Target, thiamine biosynthesis protein ThiS from Thermodesulfobacteriota: MRITVNGQPETTTARTIDQLIFGKGLIPERLVVEHNRVVVPQAQWPDSQLQEDDVLELLSFVGGG

Starting antibody Fv, with heavy and light chains each numbered sequentially: VH: QVQLVQSGAEVKKPGASVKVSCKASGYTSPIRHMHWVRQAPGQGLEWVGWIIYDIGKTFYAQKFRGRVTMTRDTSISTAYMELSRLRSDDTAVYYCARDDSDIDYNPFAYWGRGTLVTVSS VL: QAVLTQPPSVSGAPGQRVTISCTGSSSNIGAGDNVHWYQQLPGTAPKLLIYGNNNRSSGVPDRFSGSKSGTSASLAITGLQAEDEADYYCQSPDISTKSNVFGGGTQLTVL

This is the structural model for those sequences.
């Protein structure tokens, strides 16, 4: 499946936002996800299906170190 | 010099619990994940689980759910793994391993020397 | 049983090239750019060798390289040296189980 993440095209086998975030090794609690220009809360990620040509923005904020 | 210093070897009887510690020092980047990986004698590496260091959230491999607890104390830079209801096939070297926030893809960038846990009657 | 499949052993002569394969599935190796390789010298802890499919860890000689195609990954060692004799493990996240999975390990012998 082809998607765009932060403006860069990539191929993924993830079916949900939750799987995509896990596969990238990202810290869920430090992440804001925008799926096709809609912010998706972390609680909804397991049910948020990915589709061909989806556009995601993953905004990571670094808390105190 | 960066180090993960683990607690000493343990000998336990079946049914007991063990708690292994892992103290981090000398690192210039914050720990994101602390992993625990074990290796039975003559066997390969087996992932036990991880803890997201700053928030304390844990993820365990299915095989260990219900018997393992991972915690950390950020004030002394120390992570812990406790395994309960020990049985002989839990005999292994238990490693802690951390990521490095400056290294992409979150590999197990730094490893402790391991803690041998022997379970025998 | 290891989730990722590696040959149990490989061997080569000094100066030769060897490869170590790592075969997985679409839920692990096929899911992204997250295949890592570890070297374990006898009696020691594992050490990160290659991360993100093809990036060498600090201090790793350029005769070590990694690659990935589909659901398989490969570690290549050129100019084989006696000190390369070790066990080698591949590792990947598995997105279906939300866990980290290892290969069974490959014992490299330098003859």

All structures and outcomes here are computed predictions, not measurements, and real binding may differ.

## Variant 1

The substitutions are heavy P30Y and light I95Y/S99M. In the starting design, heavy Pro30 rests against target Gly65, light Ile95 against target Ala14 and Gln19, and light Ser99 grazes target Phe22.

Carrying these changes, the binder is predicted to bind less well, so the start remains the parent sequence. The complex cannot be modelled reliably. Three larger side chains may crowd the interface, but none can be singled out.

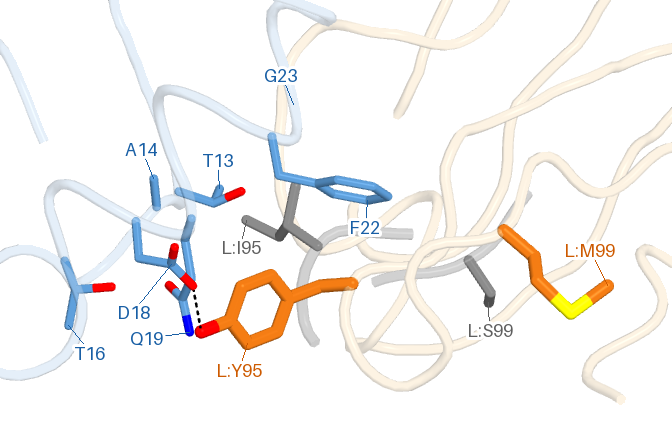
Light I95Y/S99M near target Ala14, Gln19 and Phe22, with old side chains gray, new ones orange and target residues blue. Here and below, any dashes link polar atoms that lie close in one sampled model; some don't hold up in repeat predictions, and the text doesn't count them.

## Variant 2

Heavy D54T is combined with light D94P/S99T. Heavy Asp54, in CDR-H2, forms a salt bridge with target Arg30, while light Asp94 and Ser99, in CDR-L3, only brush target Phe22.

What this set produces is weaker predicted binding, and it is dropped. No dependable binding position emerges. Losing the charge pair could matter, as could constraining CDR-L3 with proline.

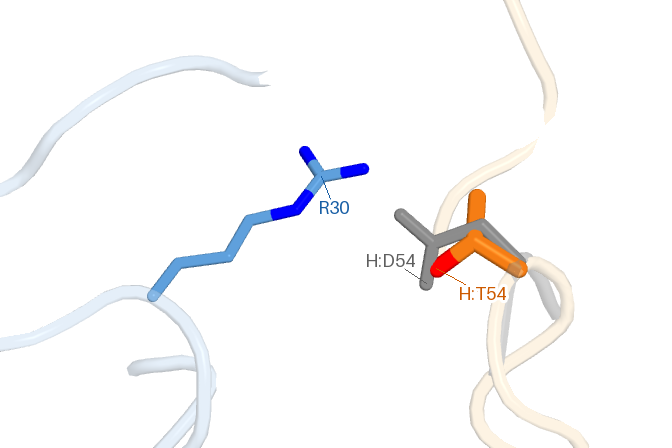
Heavy D54T beside target Arg30, with the variant laid onto the earlier design's pose.

## Variant 3

Light K98M is a single substitution in CDR-L3. Light Lys98 forms a salt bridge with target Asp18 and lies against target Phe22.

Note on K98M: it improves predicted affinity and enters the parent sequence. Light Met98 fits against target Asp18, Gln19 and Phe22. Light Ile95 gains a backbone hydrogen bond to target Gln19, while heavy Trp50 loses contact with target Phe22. A flexible nonpolar chain seems to serve this patch better than the salt bridge, perhaps because methionine sheds water more easily than lysine.

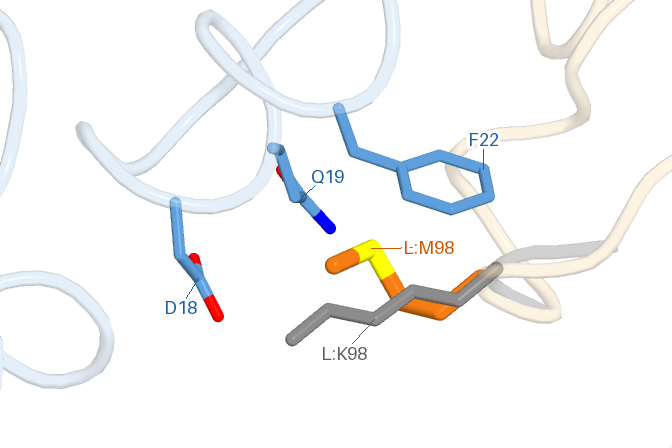
Light K98M with target Asp18, Gln19 and Phe22.

## Variant 4

Heavy H33D/I52D/N106E alters all three heavy CDRs. Heavy His33 touches target Ile27, heavy Ile52 target Glu29, and heavy Asn106 target Gly25.

On assessment, the binder is predicted to underperform the parent sequence, which stays. Heavy Asp33 and Glu106 hold no lasting contact, and heavy Asp52 places a negative charge beside target Glu29. Repulsion and lost packing probably outweigh a new contact between heavy Tyr105 and target Gly25.

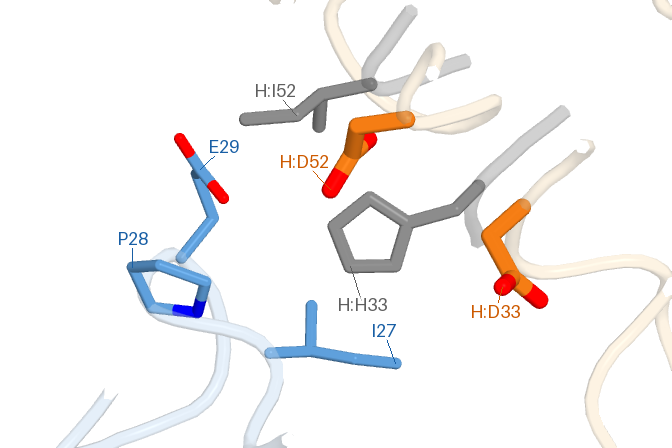
Heavy H33D/I52D with target Ile27, Pro28 and Glu29.

## Variant 5

Light S96I/S99T/N100L lies within CDR-L3. Light Ser96 has no persistent target contact, and light Ser99 and Asn100 skim target Phe22.

For this variant, predicted affinity stays about level, and the parent sequence is retained. Light Leu100 settles against target Phe22, light Thr99 still skims it, and light Ile96 just reaches target Gln19. The added nonpolar contact brings no evident net benefit.

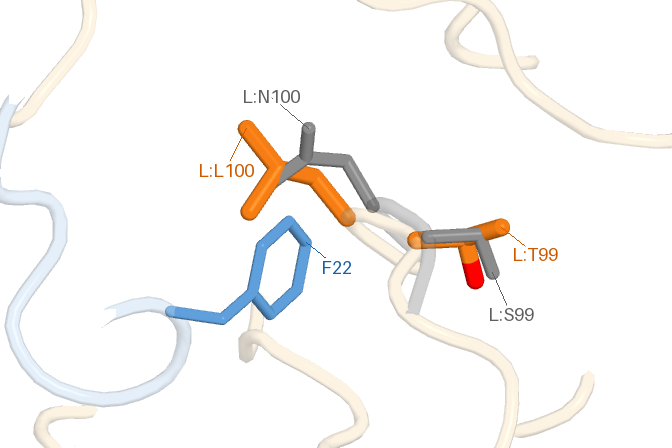
Light S99T/N100L around target Phe22.

## Variant 6

The substitutions are light N34Q/I95E/M98I. Light Asn34, in CDR-L1, hydrogen-bonds to the backbone of target Gly23 and Lys24. Light Ile95 contacts target Thr13, Ala14 and Gln19, and light Met98 covers target Asp18, Gln19 and Phe22.

Carrying all three, the binder is severely impaired in predicted binding, and none is kept. Its placement on the target is uncertain. Glutamine may be too long for the backbone bonds, or branched isoleucine may fit poorly where methionine lay.

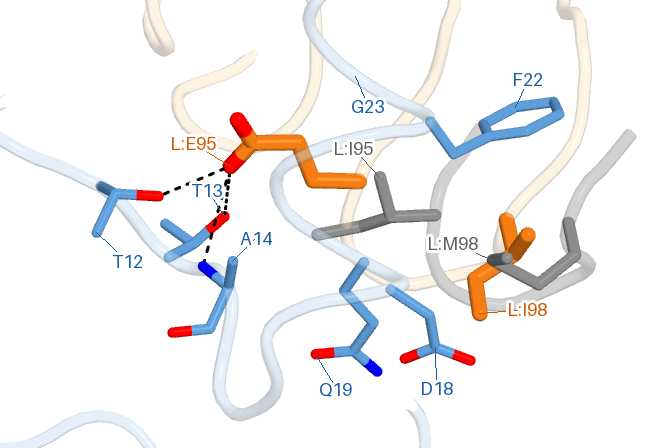
Light I95E/M98I near target Thr13, Ala14, Asp18, Gln19 and Phe22.

## Variant 7

Heavy D102G accompanies light I95D. Heavy Asp102, in CDR-H3, has no regular target partner. Light Ile95 lies against target Thr13, Ala14 and Gln19, and its backbone bonds to the last of these.

What the pair produces is weaker modelled binding, so the parent sequence stands. Light Asp95 hydrogen-bonds to target Thr13 and touches Ala14 but loses Gln19, while heavy Gly102 stays unengaged. The short aspartate may not repay the lost contacts, or glycine may loosen CDR-H3.

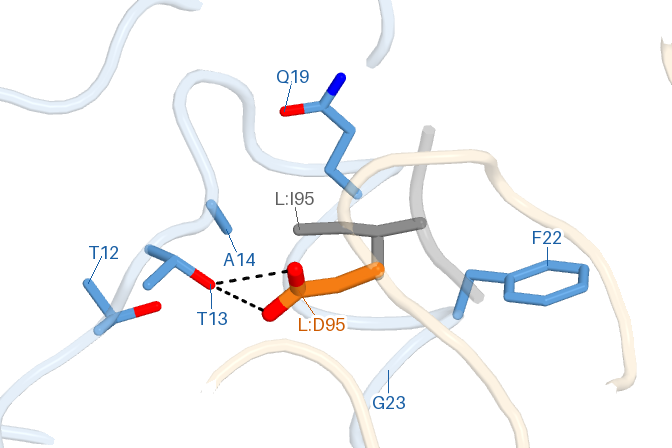
Light I95D near target Thr13, Ala14 and Gln19.

## Variant 8

Heavy H33Y joins light N34D/P93A. Heavy His33 leans on target Ile27, light Asn34 bonds to the backbone of target Gly23 and Lys24, and light Pro93 sits against target Phe22 and Gly23.

Note on this combination: it weakens predicted affinity and is set aside. The modelled arrangement is too uncertain to show new contacts. Aspartate lacks the amide that lets asparagine donate hydrogen bonds, and alanine offers less surface than proline. Either could contribute, as could the bulkier tyrosine.

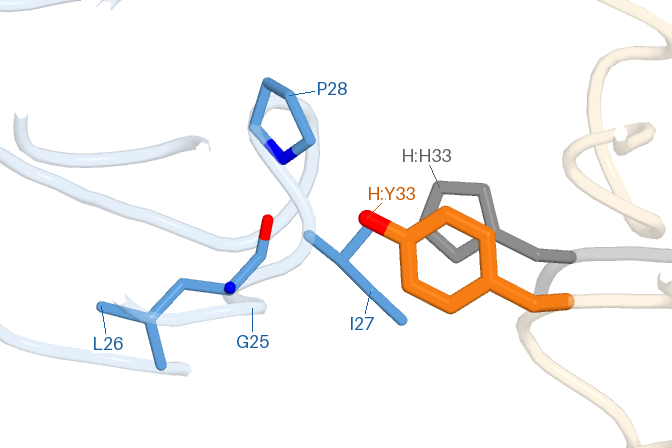
Heavy H33Y near target Gly25, Leu26, Ile27 and Pro28.

## Variant 9

Heavy I52N is paired with light I95E. Heavy Ile52 presents a nonpolar side chain to target Glu29, and light Ile95 contacts target Thr13, Ala14 and Gln19.

On assessment, the binder is predicted to outperform the parent sequence and replaces it. Heavy Asn52 hydrogen-bonds to target Glu29, and light Glu95 bonds to the side chain of target Thr13 and the backbone of Thr13 and Ala14. Heavy Asn106 gains contact with target Ile27, while light Ser26 loses its backbone bond to target Thr13.

A neutral amide plausibly suits target Glu29 better than the aspartate of variant 4, and glutamate may reach backbone groups that the aspartate of variant 7 cannot. Neither substitution is isolated, and I95E also appears in variant 6, so its partners evidently matter.

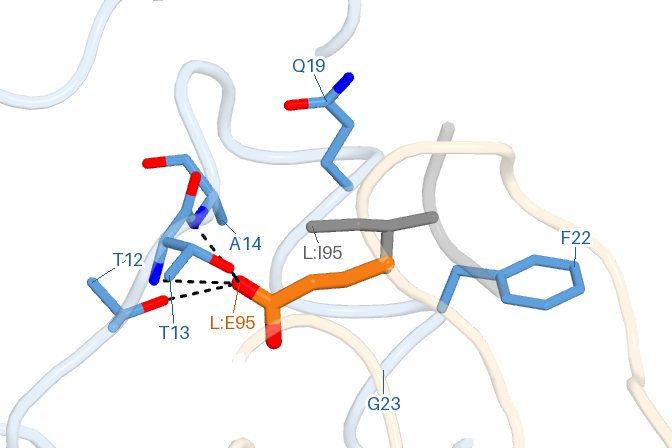
Light I95E near target Thr12, Thr13, Ala14 and Gln19.

## Variant 10

Heavy D99M comes with light N34E/E95H. Heavy Asp99 grazes target Ile27, light Asn34 now only brushes target Gly23 and Lys24, and light Glu95 hydrogen-bonds to target Thr13 and Ala14.

For this variant, predicted affinity falls sharply, and the parent sequence is unchanged. No trustworthy complex is obtained. Histidine probably cannot reproduce the carboxylate's bonds, though the other substitutions may share the cost.

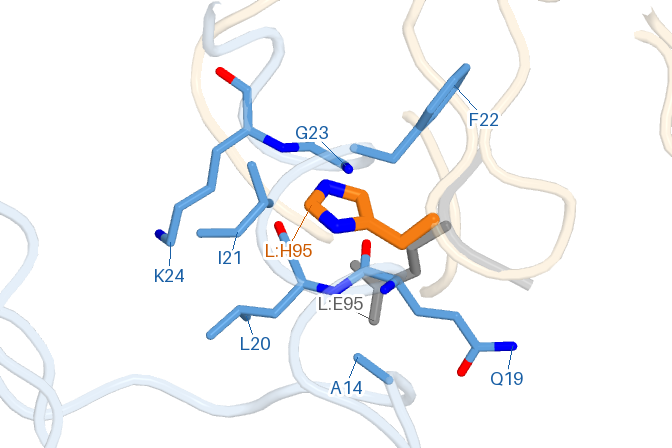
Light E95H near target Ala14, Gln19 and Phe22, with the variant laid onto the earlier design's pose.

## Variant 11

The substitutions are heavy S29F/D100R/N106G. Heavy Ser29 and Asp100 lack stable target contacts. Heavy Asn106 bonds to the backbone of target Gly25 and rests on Ile27.

Carrying these, the binder is expected to bind far more weakly than the parent sequence and is discarded. None of the new residues engages the target consistently, although heavy Asp102 gains a salt bridge to target Arg30. Losing the asparagine's contacts is a likely cause, but the other changes could disturb the loops.

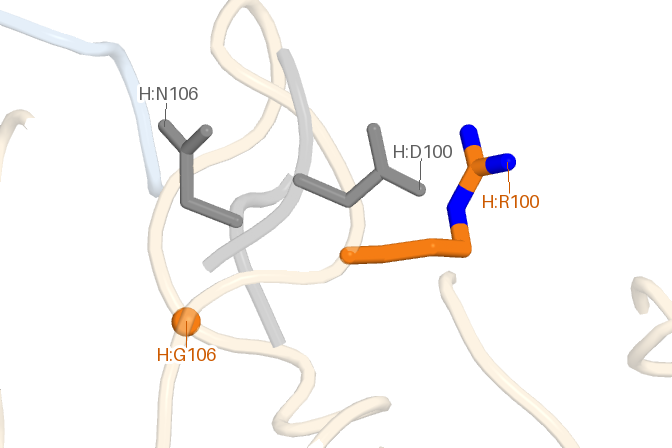
Heavy D100R/N106G, with the old binder laid onto the new pose and no target residue close enough to draw.

## Variant 12

Heavy W50I/D54Y/I55N changes CDR-H2. Heavy Trp50 now lies against target Pro28, heavy Asp54 has no steady partner, and heavy Ile55 lightly touches target Glu29.

What these produce is much weaker predicted binding, and they are not carried forward. The binder finds no well-defined position. Removing the broad tryptophan ring may cost both target contact and support for the loop, though this is not tested alone.

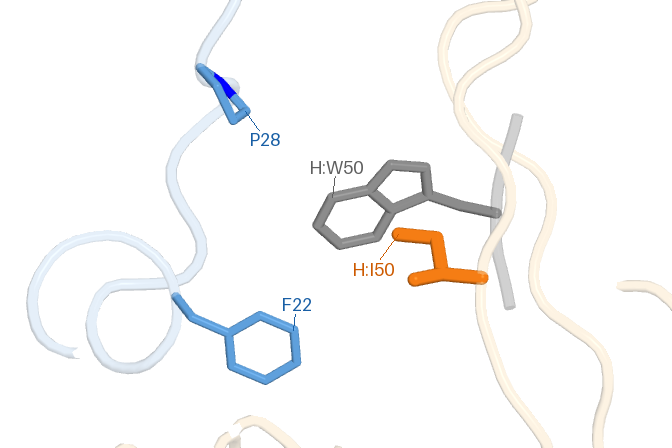
Heavy W50I with target Phe22 and Pro28.

## Variant 13

Heavy I31D/I103E replaces isoleucines in CDR-H1 and CDR-H3, neither of which makes sustained target contact.

Note on I31D/I103E: it improves computed affinity, and both substitutions join the parent sequence. Heavy Asp31 forms a salt bridge with target Arg30, while heavy Glu103 remains unengaged. Heavy Asp104 gains contact with target Leu26, and heavy Arg32 no longer presses against target Arg30. Better charge matching around that arginine is the likeliest explanation, although an indirect effect of heavy Glu103 is possible.

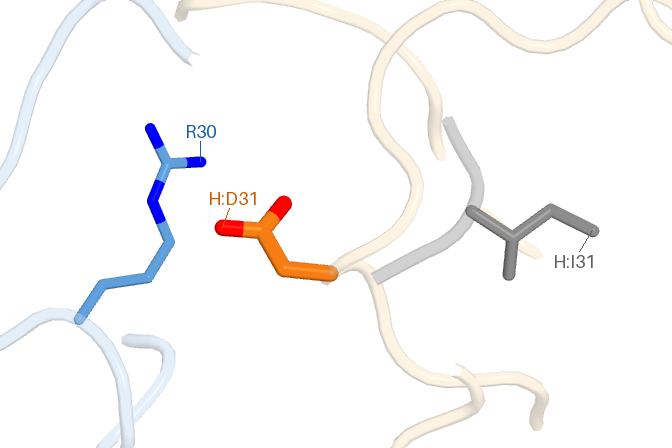
Heavy I31D beside target Arg30, with the old binder laid onto the new pose.

## Variant 14

Heavy D102E is combined with light S96I/S99T. Heavy Asp102 has no lasting target contact, light Ser96 bonds through its backbone to target Gln19, and light Ser99 brushes target Phe22.

For this variant, predicted affinity rises, making it the parent sequence. Light Ile96 keeps the backbone bond, and both it and light Glu95 now nestle against target Thr13. Heavy Glu102 and light Thr99 add no contacts.

The extra packing may explain the gain. Both light substitutions also occur in variant 5 without net benefit, so the intervening changes or the different third substitution probably matter.

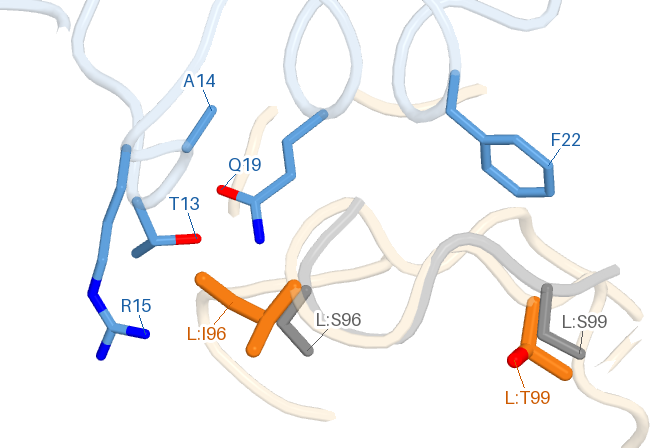
Light S96I/S99T near target Thr13, Gln19 and Phe22.

## Variant 15

Heavy H33Y is paired with light D33S. Heavy His33 touches target Ile27 and hydrogen-bonds to Glu29. Light Asp33, in CDR-L1, has no consistent target contact.

On assessment, the binder is predicted to underperform the parent sequence, which is kept. Heavy Tyr33 retains the bond to target Glu29 but shifts from Ile27 to Pro28, and light Ser33 bonds to the backbone of target Gly23. Heavy Asn106 loses target Gly25 and Ile27, and heavy Lys57 loses its packing against target Glu29. The larger ring may displace these neighbouring contacts.

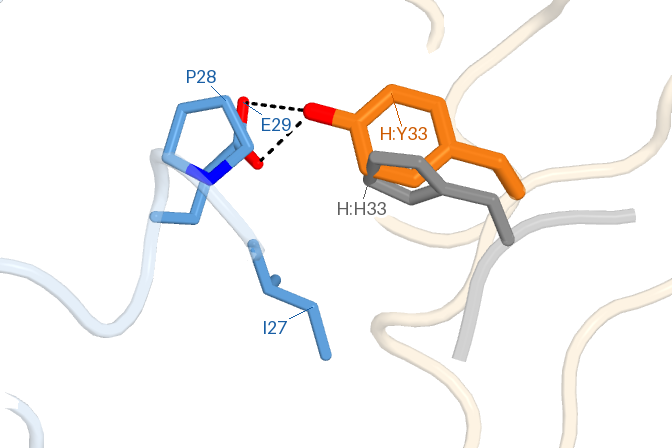
Heavy H33Y with target Ile27, Pro28 and Glu29.

## Resulting design

The best design is variant 14, predicted to bind far better than the start. It carries heavy I31D/I52N/D102E/I103E and light I95E/S96I/K98M/S99T.

Final sequence: VH: QVQLVQSGAEVKKPGASVKVSCKASGYTSPDRHMHWVRQAPGQGLEWVGWINYDIGKTFYAQKFRGRVTMTRDTSISTAYMELSRLRSDDTAVYYCARDDSEEDYNPFAYWGRGTLVTVSS VL: QAVLTQPPSVSGAPGQRVTISCTGSSSNIGAGDNVHWYQQLPGTAPKLLIYGNNNRSSGVPDRFSGSKSGTSASLAITGLQAEDEADYYCQSPDEITMTNVFGGGTQLTVL

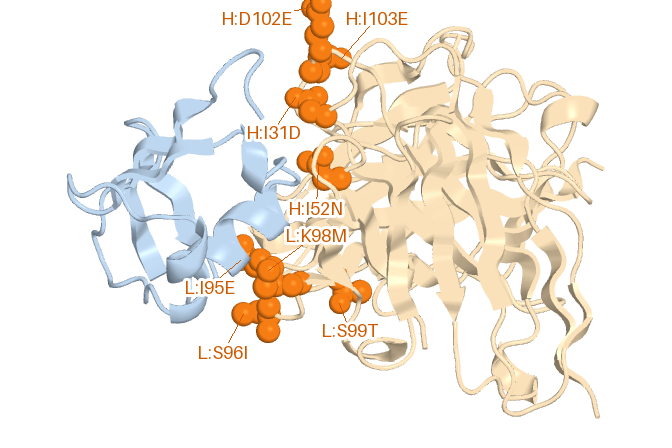
The whole final complex, with the target pale blue, the binder pale orange and side chains that differ from the start as orange spheres.

## What the target wants

In CDR-L3, the predictions favor a flexible nonpolar side chain over target Asp18, Gln19 and Phe22. Light Met98 supplies it and is the only substitution tested alone. Light Pro93 and Asn100 and heavy Trp47 and Phe59 also surround target Phe22. Near target Thr13 and Ala14, the favored combination is a long hydrogen-bond acceptor, light Glu95, beside nonpolar light Ile96.

On the heavy side, the predictions favor compact polar residues: heavy His33 and Asn52 bonding to target Glu29, and heavy Asn106 holding the target Gly25 backbone and Ile27. Heavy Trp50 offers an aromatic surface to target Pro28, and acidic heavy Asp31 and Asp104 pair with target Arg30.

The changes to avoid are less certain, since each comes with others. They include acid beside target Glu29, tyrosine at heavy 33, and aspartate, histidine or tyrosine at light 95. Every variant replacing heavy Trp50, heavy Asn106 or light Asn34 also has weaker predicted binding.